Target: MIP18 family-like domain-containing protein from Pseudomonadota: MIRAEAMSEPENATVCDSIRDALRMIIDPELGRNIVDLGLIYDVSVEDGGIAHVTMTTTTKGCPASEYLKEAVRNCVWYVPGVEYAEVRLTYEPAWTPDMMAG

Starting antibody Fv, heavy (HC) and light (LC) chains each numbered sequentially: VH: DVQLQESGPSLVKPSQTLSLTCSVTGDSVSSGFWSWIRKFPGNRLEYMGYVYLAGHAVYNPSLKSRISITRDTSKNQYYLDLNSVTTEDTATYYCANFILPYWGQGTLVTVSA VL: DIVLTQSPATLSVTPGNSVSLSCRASQSIGSMLHWYQQKSHESPRLLIKYAAFRESGIPSRFRGRGRGTRFRLSINSVETEDFGMYFCQQGYDAHLTFGGGTKLEIK

Computed backbone of the complex, before any changes:
Amino acid sequence: MIRAEAMSEPENATVCDSIRDALRMIIDPELGRNIVDLGLIYDVSVEDGGIAHVTMTTTTKGCPASEYLKEAVRNCVWYVPGVEYAEVRLTYEPAWTPDMMAG
Amino acid sequence: DVQLQESGPSLVKPSQTLSLTCSVTGDSVSSGFWSWIRKFPGNRLEYMGYVYLAGHAVYNPSLKSRISITRDTSKNQYYLDLNSVTTEDTATYYCANFILPYWGQGTLVTVSA
Amino acid sequence: DIVLTQSPATLSVTPGNSVSLSCRASQSIGSMLHWYQQKSHESPRLLIKYAAFRESGIPSRFRGRGRGTRFRLSINSVETEDFGMYFCQQGYDAHLTFGGGTKLEIK
């Protein structure tokens, strides 16, 4: 392989996987579980140029922690290799339900 | 540039509480993930825990009954309290930020009667 | 807890030769494995993040690879400054854990 050593160079799909995995460090203060396993991360995409888009929710609409959670997400995503800029959007459409949790 | 600096006692007696301070410059402890790690004699590293969000902490389960990690955003510091220490808690203690891979210099704490 | 098993525990090498260090996770952790170097009397230094990305300022002779449960750190043409401890660390679970370390020493 030309850059077997350069196997370090991810495709956009791999960057999306790394973003989702990195967000497991963020624990929802209400339920005490990571926000990925709770199903709070609705979508992750990366545009050419490394612009990451994360769509997320919270377990309760209007939760005082929602701004802190958005900031934590942005901080985690910002430092994932392949990300040059992180945009995080909060939505409640659809509203979160417990059925969204990963098993 | 972000800098982290540990401070606190170098000698603590068994059964006492080990209390350390990490002073942070160049970034705010109000955001991000601020952690304590220790290195035992024999080169074993143990992740102790971190504080993030509005003061939420996640702890190593083996330490959960004895550990507290807190912060003071007005002083831009965060803290380790480890209760009921024994000689097995003798280690070099590091403060660190894992999102931005910054580590303090480390401080050796000896637990001895 | 996610257990990281590093092997070998000690690796003796003559400078100029190449080596490979192993880290195995007890469950899949995707690419969420980081490598640190620690020399005597120094703080740990991040070498490789996300399995394969060299941190700024790390020489190109350091290379990481792996995904899932099996990860390797390669050092091509070991230099005398490379001797010391090497640790892997997983960032997949909020209870972060380190491997037991590999000591790289002169043969």
């Amino acid at each position: 392989m030309i850059r077997a050593e350069a196997m370090s160079e991810p495709e956009n799909a791999t960057v999306c996987d790394s973003i989702r995995d990195a967000l497991r460090m963020i624990i929802d203060p209400e339920l005490g579980r990571n926000i990925v396993d709770l199903g709070l991360i609705y979508d992750v995409s990366v545009e050419d140029g490394g612009i990451a888009h994360v769509t997320m929710t919270t377990t309760t609409k209007g939760c005082p922690a929602s701004e802190y959670l958005k900031e934590a997400v942005r901080n985690c995503v910002w430092y994932v290799p392949g990300v040059e800029y992180a945009e995080v959007r909060l939505t409640y459409e659809p509203a979160w339900t417990p059925d969204m949790m990963a098993g | 540039d972000v800098q982290l600096q540990e401070s606190g006692p170098s000698l603590v007696k068994p059964s006492q509480t080990l209390s350390l301070t990490c002073s942070v410059t160049g970034d705010s402890v109000s955001s991000g993930f601020w952690s304590w790690i220790r290195k035992f004699p024999g080169n074993r590293l143990e992740y102790m825990g971190y504080v993030y969000l509005a003061g939420h902490a996640v702890y190593n389960p083996s330490l959960k009954s004895r550990i507290s990690i807190t912060r003071d955003t007005s002083k831009n510091q965060y803290y380790l309290d480890l209760n009921s220490v024994t000689t097995e808690d003798t280690a070099t203690y590091y403060c660190a930020n894992f999102i931005l891979p910054y580590w303090g210099q480390g401080t050796l704490v000896t637990v001895s009667a | 807890d996610i257990v990281l098993t590093q092997s070998p525990a000690t690796l003796s090498v003559t400078p100029g030769n190449s080596v490979s260090l192993s880290c195995r996770a007890s469950q899949s952790i995707g690419s969420m494995l980081h490598w640190y170097q620690q020399k005597s009397h120094e703080s740990p230094r991040l070498l490789i993040k996300y399995a394969a990305f060299r941190e700024s300022g790390i020489p190109s002779r350091f290379r990481g690879r792996g995904r899932g449960t099996r990860f390797r750190l390669s050092i091509n043409s070991v230099e005398t400054e490379d001797f010391g401890m090497y640790f892997c660390q997983q960032g997949y679970d909020a209870h972060l854990t380190f491997g037991g370390g590999t000591k790289l020493e002169i043969k």

All structures and effects here are computational: a prediction, not an assay, decides each outcome.

## Round 1

The mutations are HC L53G/A54R and LC Y50I. HC Leu53 and Ala54 touch target Tyr68, Leu53 also reaches Leu69, and LC Tyr50 meets target Ser18, Val80 and Pro81. The mutant is predicted to be strongly affinity-reducing. No reliable pose emerges; lost hydrophobic bulk may contribute.

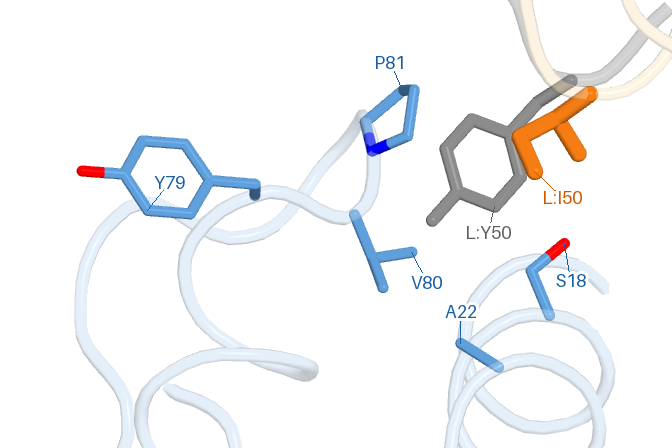
LC Y50I overlaid on the parent pose near target Ser18, Val80 and Pro81, with the old side chain gray, the new orange and the target blue. Dashes in these pictures mark polar contacts in a single prediction; only those that persist from model to model count as bonds in the text.

## Round 2

HC F33V and LC Y92K/L96R replace two residues touching target Met25, plus LC Tyr92, which lies against target Asp21 and Arg24. So edited, the binder is expected to bind far less strongly. Its placement becomes uncertain, perhaps because positive charges suit neither greasy Met25 nor cationic Arg24.

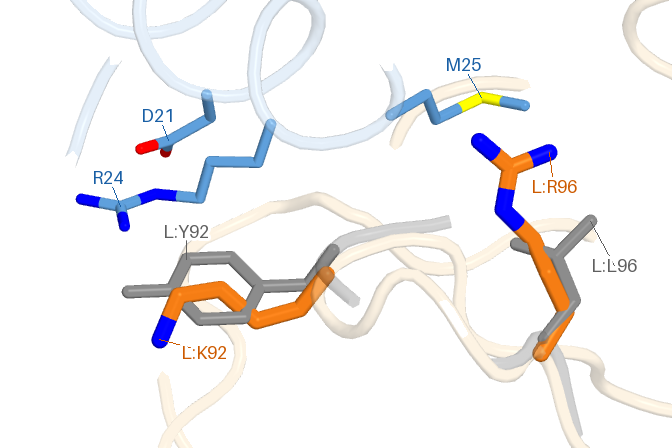
LC Y92K/L96R overlaid on the parent pose near target Asp21, Arg24 and Met25.

## Round 3

HC Y50F removes the hydroxyl bonded to target Met25's backbone, while LC Y92W enlarges the ring beside target Asp21 and Arg24. The pair sharply lowers predicted affinity. The complex cannot be placed confidently, so preserving aromaticity is apparently insufficient.

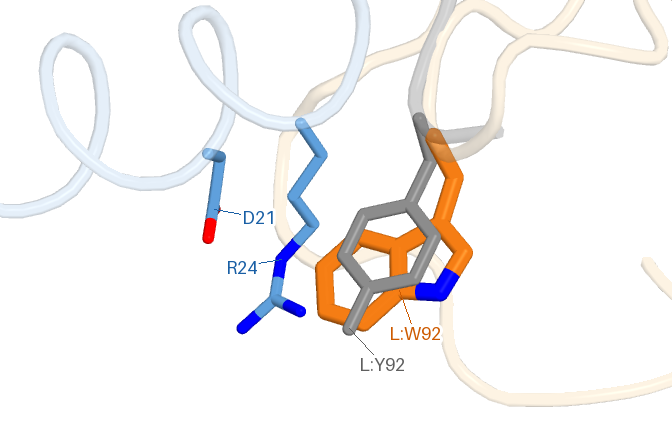
LC Y92W beside target Asp21 and Arg24.

## Round 4

Next come HC Y52L and LC A52N. HC Tyr52 rests on target Ile26 and Ile27 and hydrogen-bonds to Ile27's backbone; LC Ala52 grazes target Met7. The prediction classes this mutant as strongly affinity-reducing. Leu52 holds no stable contact, and Asn52 still grazes Met7. The pose shifts, possibly causing the drop: LC Tyr92 leaves target Asp21, though LC Ser31 gains a hydrogen bond to target Ser18.

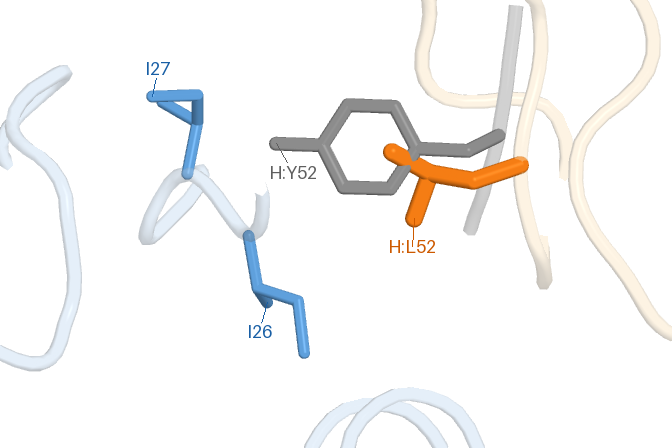
HC Y52L beside target Ile26 and Ile27.

## Round 5

HC L100V and LC Y50W/F53M alter contacts with target Tyr79 (HC Leu100), Ser18, Val80 and Pro81 (LC Tyr50), and Pro10 and Pro81 (LC Phe53). With these mutations, modelled binding is much weaker. Val100 keeps Tyr79, but Met53 loses Pro10. Trp50 adds target Ala22 as LC Met32 loses it, suggesting crowding.

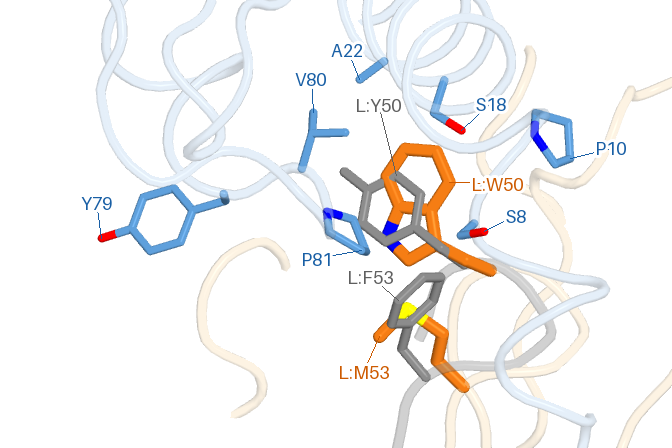
LC Y50W/F53M near target Pro10, Ser18, Ala22 and Pro81.

## Round 6

HC H56Y/I99Y changes His56, against target Pro29, and Ile99, against target Cys76 and Tyr79. This raises predicted affinity, and the mutant becomes the parent sequence. Both tyrosines keep those partners. Broader rings may cover the proline and helix surface better, though neither mutation can be credited alone.

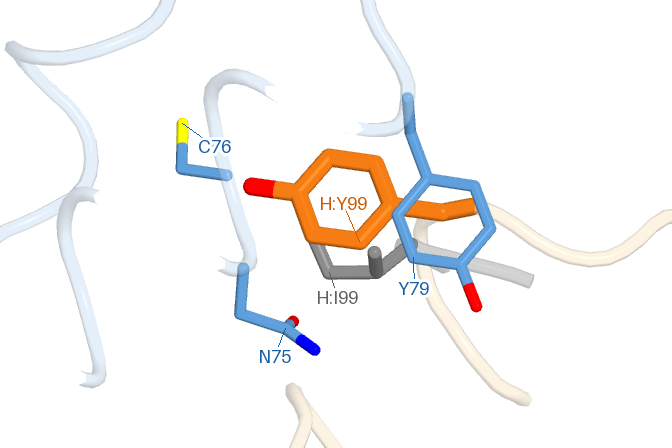
HC I99Y beside target Asn75, Cys76 and Tyr79.

## Round 7

LC Y50F/Y92N replaces the tyrosine on target Ser18, Val80 and Pro81 and the one on target Asp21 and Arg24. Its predicted classification is strongly affinity-reducing. Phe50 retains its partners and adds target Ala22, whereas Asn92 only brushes its own. Lost packing at 92 is a plausible cause, but the missing hydroxyl at 50 could also matter.

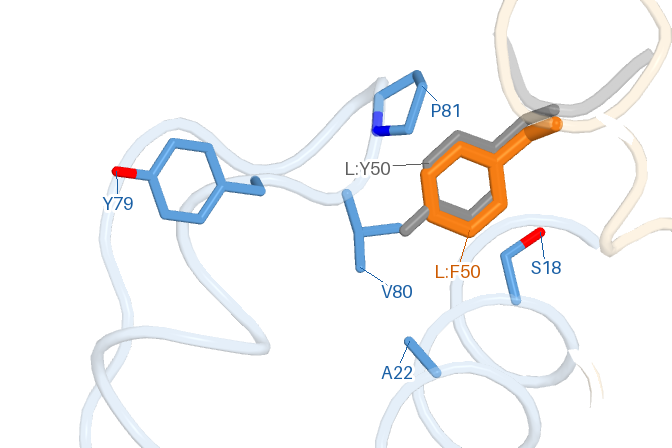
LC Y50F near target Ser18, Ala22, Val80 and Pro81.

## Round 8

HC Y50L alone replaces the tyrosine bonded to target Met25's backbone. The edited binder is expected to bind less strongly. Leucine cannot make that bond and scarcely reaches Met25; HC Tyr99 also loses target Cys76, and LC Tyr92 loses target Asp21. The bond probably helps seat the wider interface.

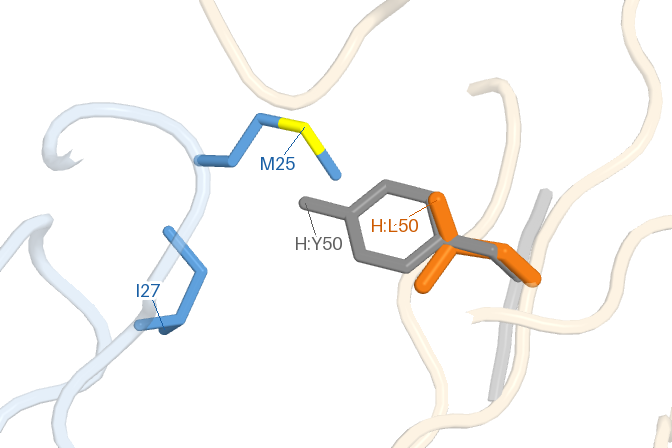
HC Y50L beside target Met25 and Ile27.

## Round 9

LC A94S adds a hydroxyl where alanine touches target Ile27. It leaves predicted affinity about unchanged and is not kept. Serine skims target Arg24, Met25 and Ile27, and HC Tyr99 loses target Cys76. Either small side chain seems tolerable here.

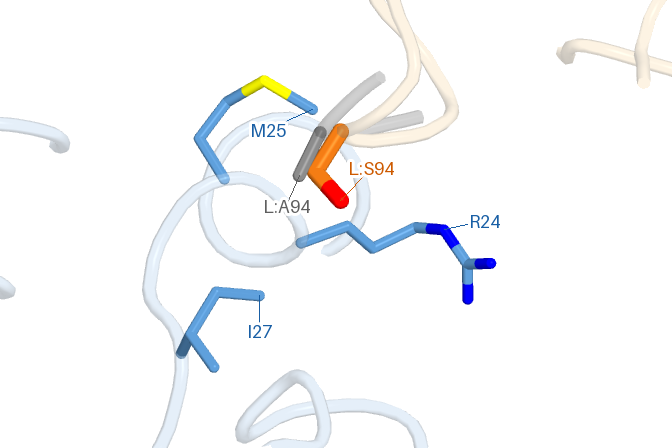
LC A94S near target Arg24, Met25 and Ile27.

## Round 10

The mutations are HC Y50K/Y52P and LC F53H. In the parent sequence, HC Tyr50 and Tyr52 bond to the backbone of target Met25 and Ile27 respectively, Tyr52 also touches target Ile26 and Ala72, and LC Phe53 meets target Pro81. The mutant is computed to be strongly affinity-reducing. No dependable pose results; losing Tyr50 or distorting the loop with proline could contribute.

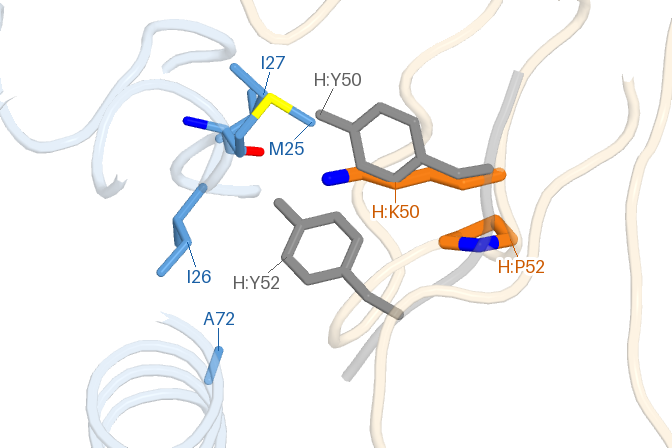
HC Y50K/Y52P overlaid on the parent pose near target Met25, Ile26, Ile27 and Ala72.

## Round 11

HC Y52T puts a short, branched residue in place of the ring that touches target Ile26 and Ala72 and bonds to Ile27. With this mutation, predicted binding is far weaker. The pose is unresolved, leaving the cause unclear.

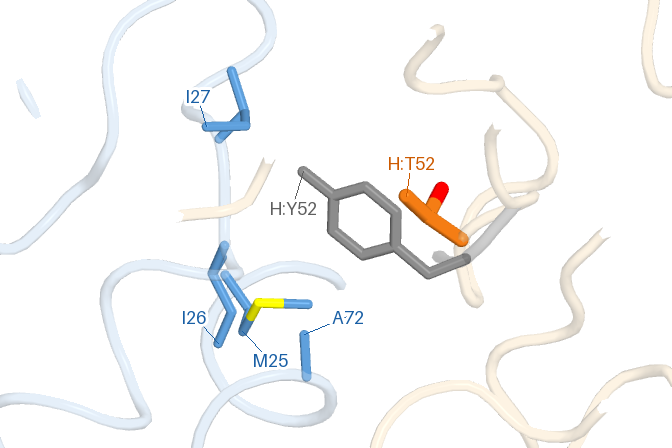
HC Y52T overlaid on the parent pose near target Ile26, Ile27 and Ala72.

## Round 12

HC Y52D exchanges that same tyrosine, beside target Ile26, Ile27 and Ala72, for a short acid. It raises predicted affinity and enters the parent sequence. Asp52 makes no lasting target contact, and LC Ala94 loses target Ile27, so contacts do not explain the gain. Aspartate might favor a loop shape that leucine, proline and threonine do not.

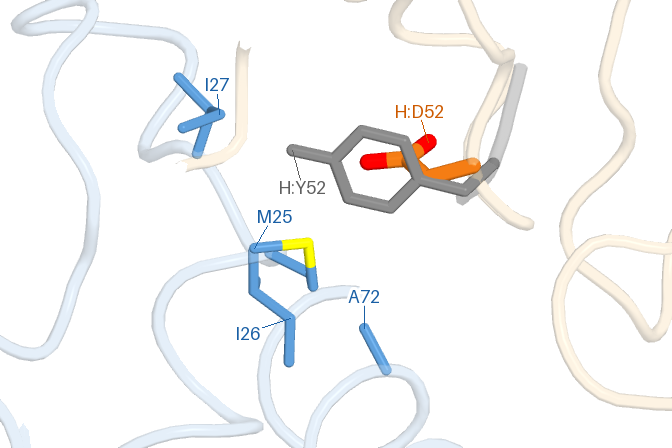
HC Y52D near target Ile26, Ile27 and Ala72.

## Round 13

LC F53M, now alone, replaces the ring spanning target Pro10 and Pro81. The prediction is affinity-reducing. Methionine holds only Pro81, suggesting that a flat, rigid ring bridges the prolines better than a flexible chain.

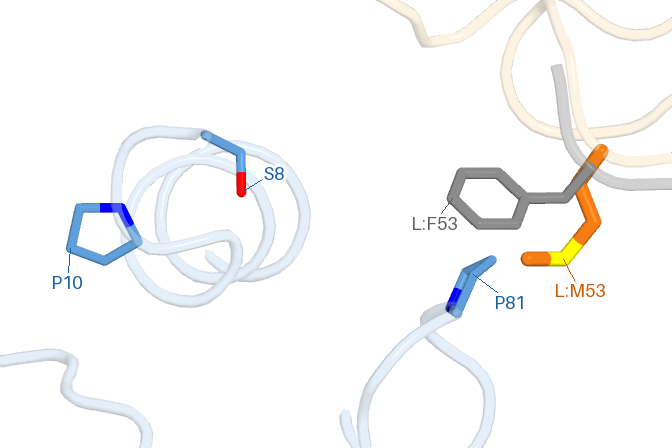
LC F53M near target Pro10 and Pro81.

## Round 14

HC V29I/S30T/Y56F changes two residues without stable target contacts, plus Tyr56, which lies on target Ile27 and Pro29. This binder is expected to bind about as strongly, and the parent sequence stays. Ile29 and Thr30 remain uninvolved, while Phe56 keeps both partners, suggesting the hydroxyl is dispensable.

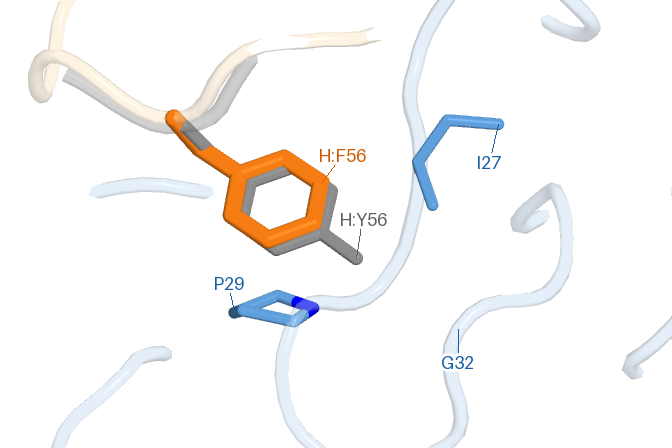
HC Y56F near target Ile27 and Pro29.

## Round 15

The mutations are HC A54M/Y56F and LC G30H. HC Ala54 touches target Tyr68, HC Tyr56 covers target Ile27 and Pro29, and LC Gly30 grazes target Asp21. Together they raise predicted affinity, and all are kept. Met54 extends to target Leu69, Phe56 retains its partners, and His30 both contacts and hydrogen-bonds to Asp21. HC Phe33 gains target Ile26, while LC Arg67 loses its salt bridge to target Asp17. Met54 and His30 are plausible contributors, though neither is isolated.

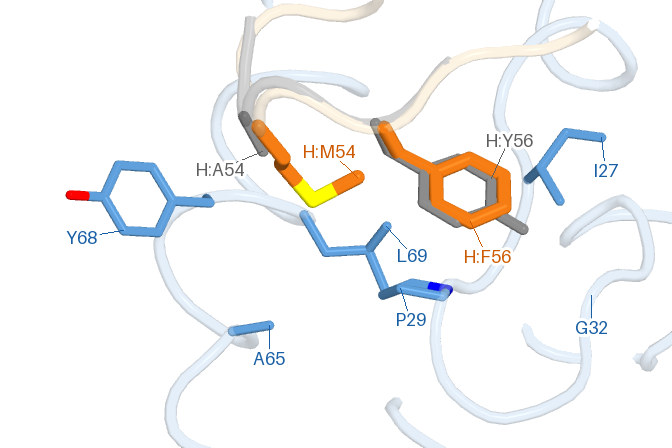
HC A54M/Y56F near target Ile27, Pro29, Tyr68 and Leu69.

## What the predictions favor

The best design carries HC Y52D/A54M/Y56F/I99Y and LC G30H, and its predicted binding far exceeds the starting antibody's.

Final sequence: VH: DVQLQESGPSLVKPSQTLSLTCSVTGDSVSSGFWSWIRKFPGNRLEYMGYVDLMGFAVYNPSLKSRISITRDTSKNQYYLDLNSVTTEDTATYYCANFYLPYWGQGTLVTVSA VL: DIVLTQSPATLSVTPGNSVSLSCRASQSIHSMLHWYQQKSHESPRLLIKYAAFRESGIPSRFRGRGRGTRFRLSINSVETEDFGMYFCQQGYDAHLTFGGGTKLEIK

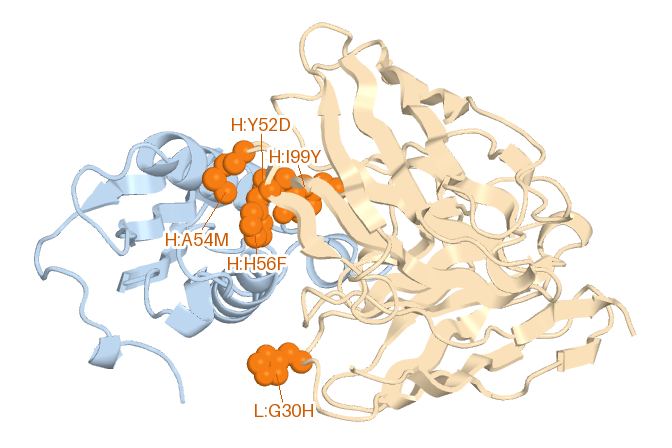
The final complex, target pale blue and binder pale orange, with side chains that differ from the start as orange spheres.

The predictions favor broad hydrophobic coverage with a few polar anchors. Target Met25 takes a backbone hydrogen bond from HC Tyr50 and nonpolar packing from HC Phe98 and LC Ala94 and Leu96. Rings suit the target's prolines: HC Phe56 on Pro29, LC Tyr50 on Pro81, and LC Phe53 across Pro10 and Pro81. Large, mostly nonpolar side chains cover the target helix, with HC Leu53 and Met54 at Tyr68, and HC Tyr99 and Leu100 at Tyr79. Target Asp21 accepts LC His30 as a polar partner, beside LC Tyr92, which also meets target Arg24. At HC 52, aspartate is favored despite lacking steady contact.

Single mutations argue against leucine at HC 50, threonine at HC 52 and methionine at LC 53. Replacing LC Tyr50 or Tyr92, or adding positive charge near target Met25, also looks unfavorable, though that evidence comes only from combined mutations.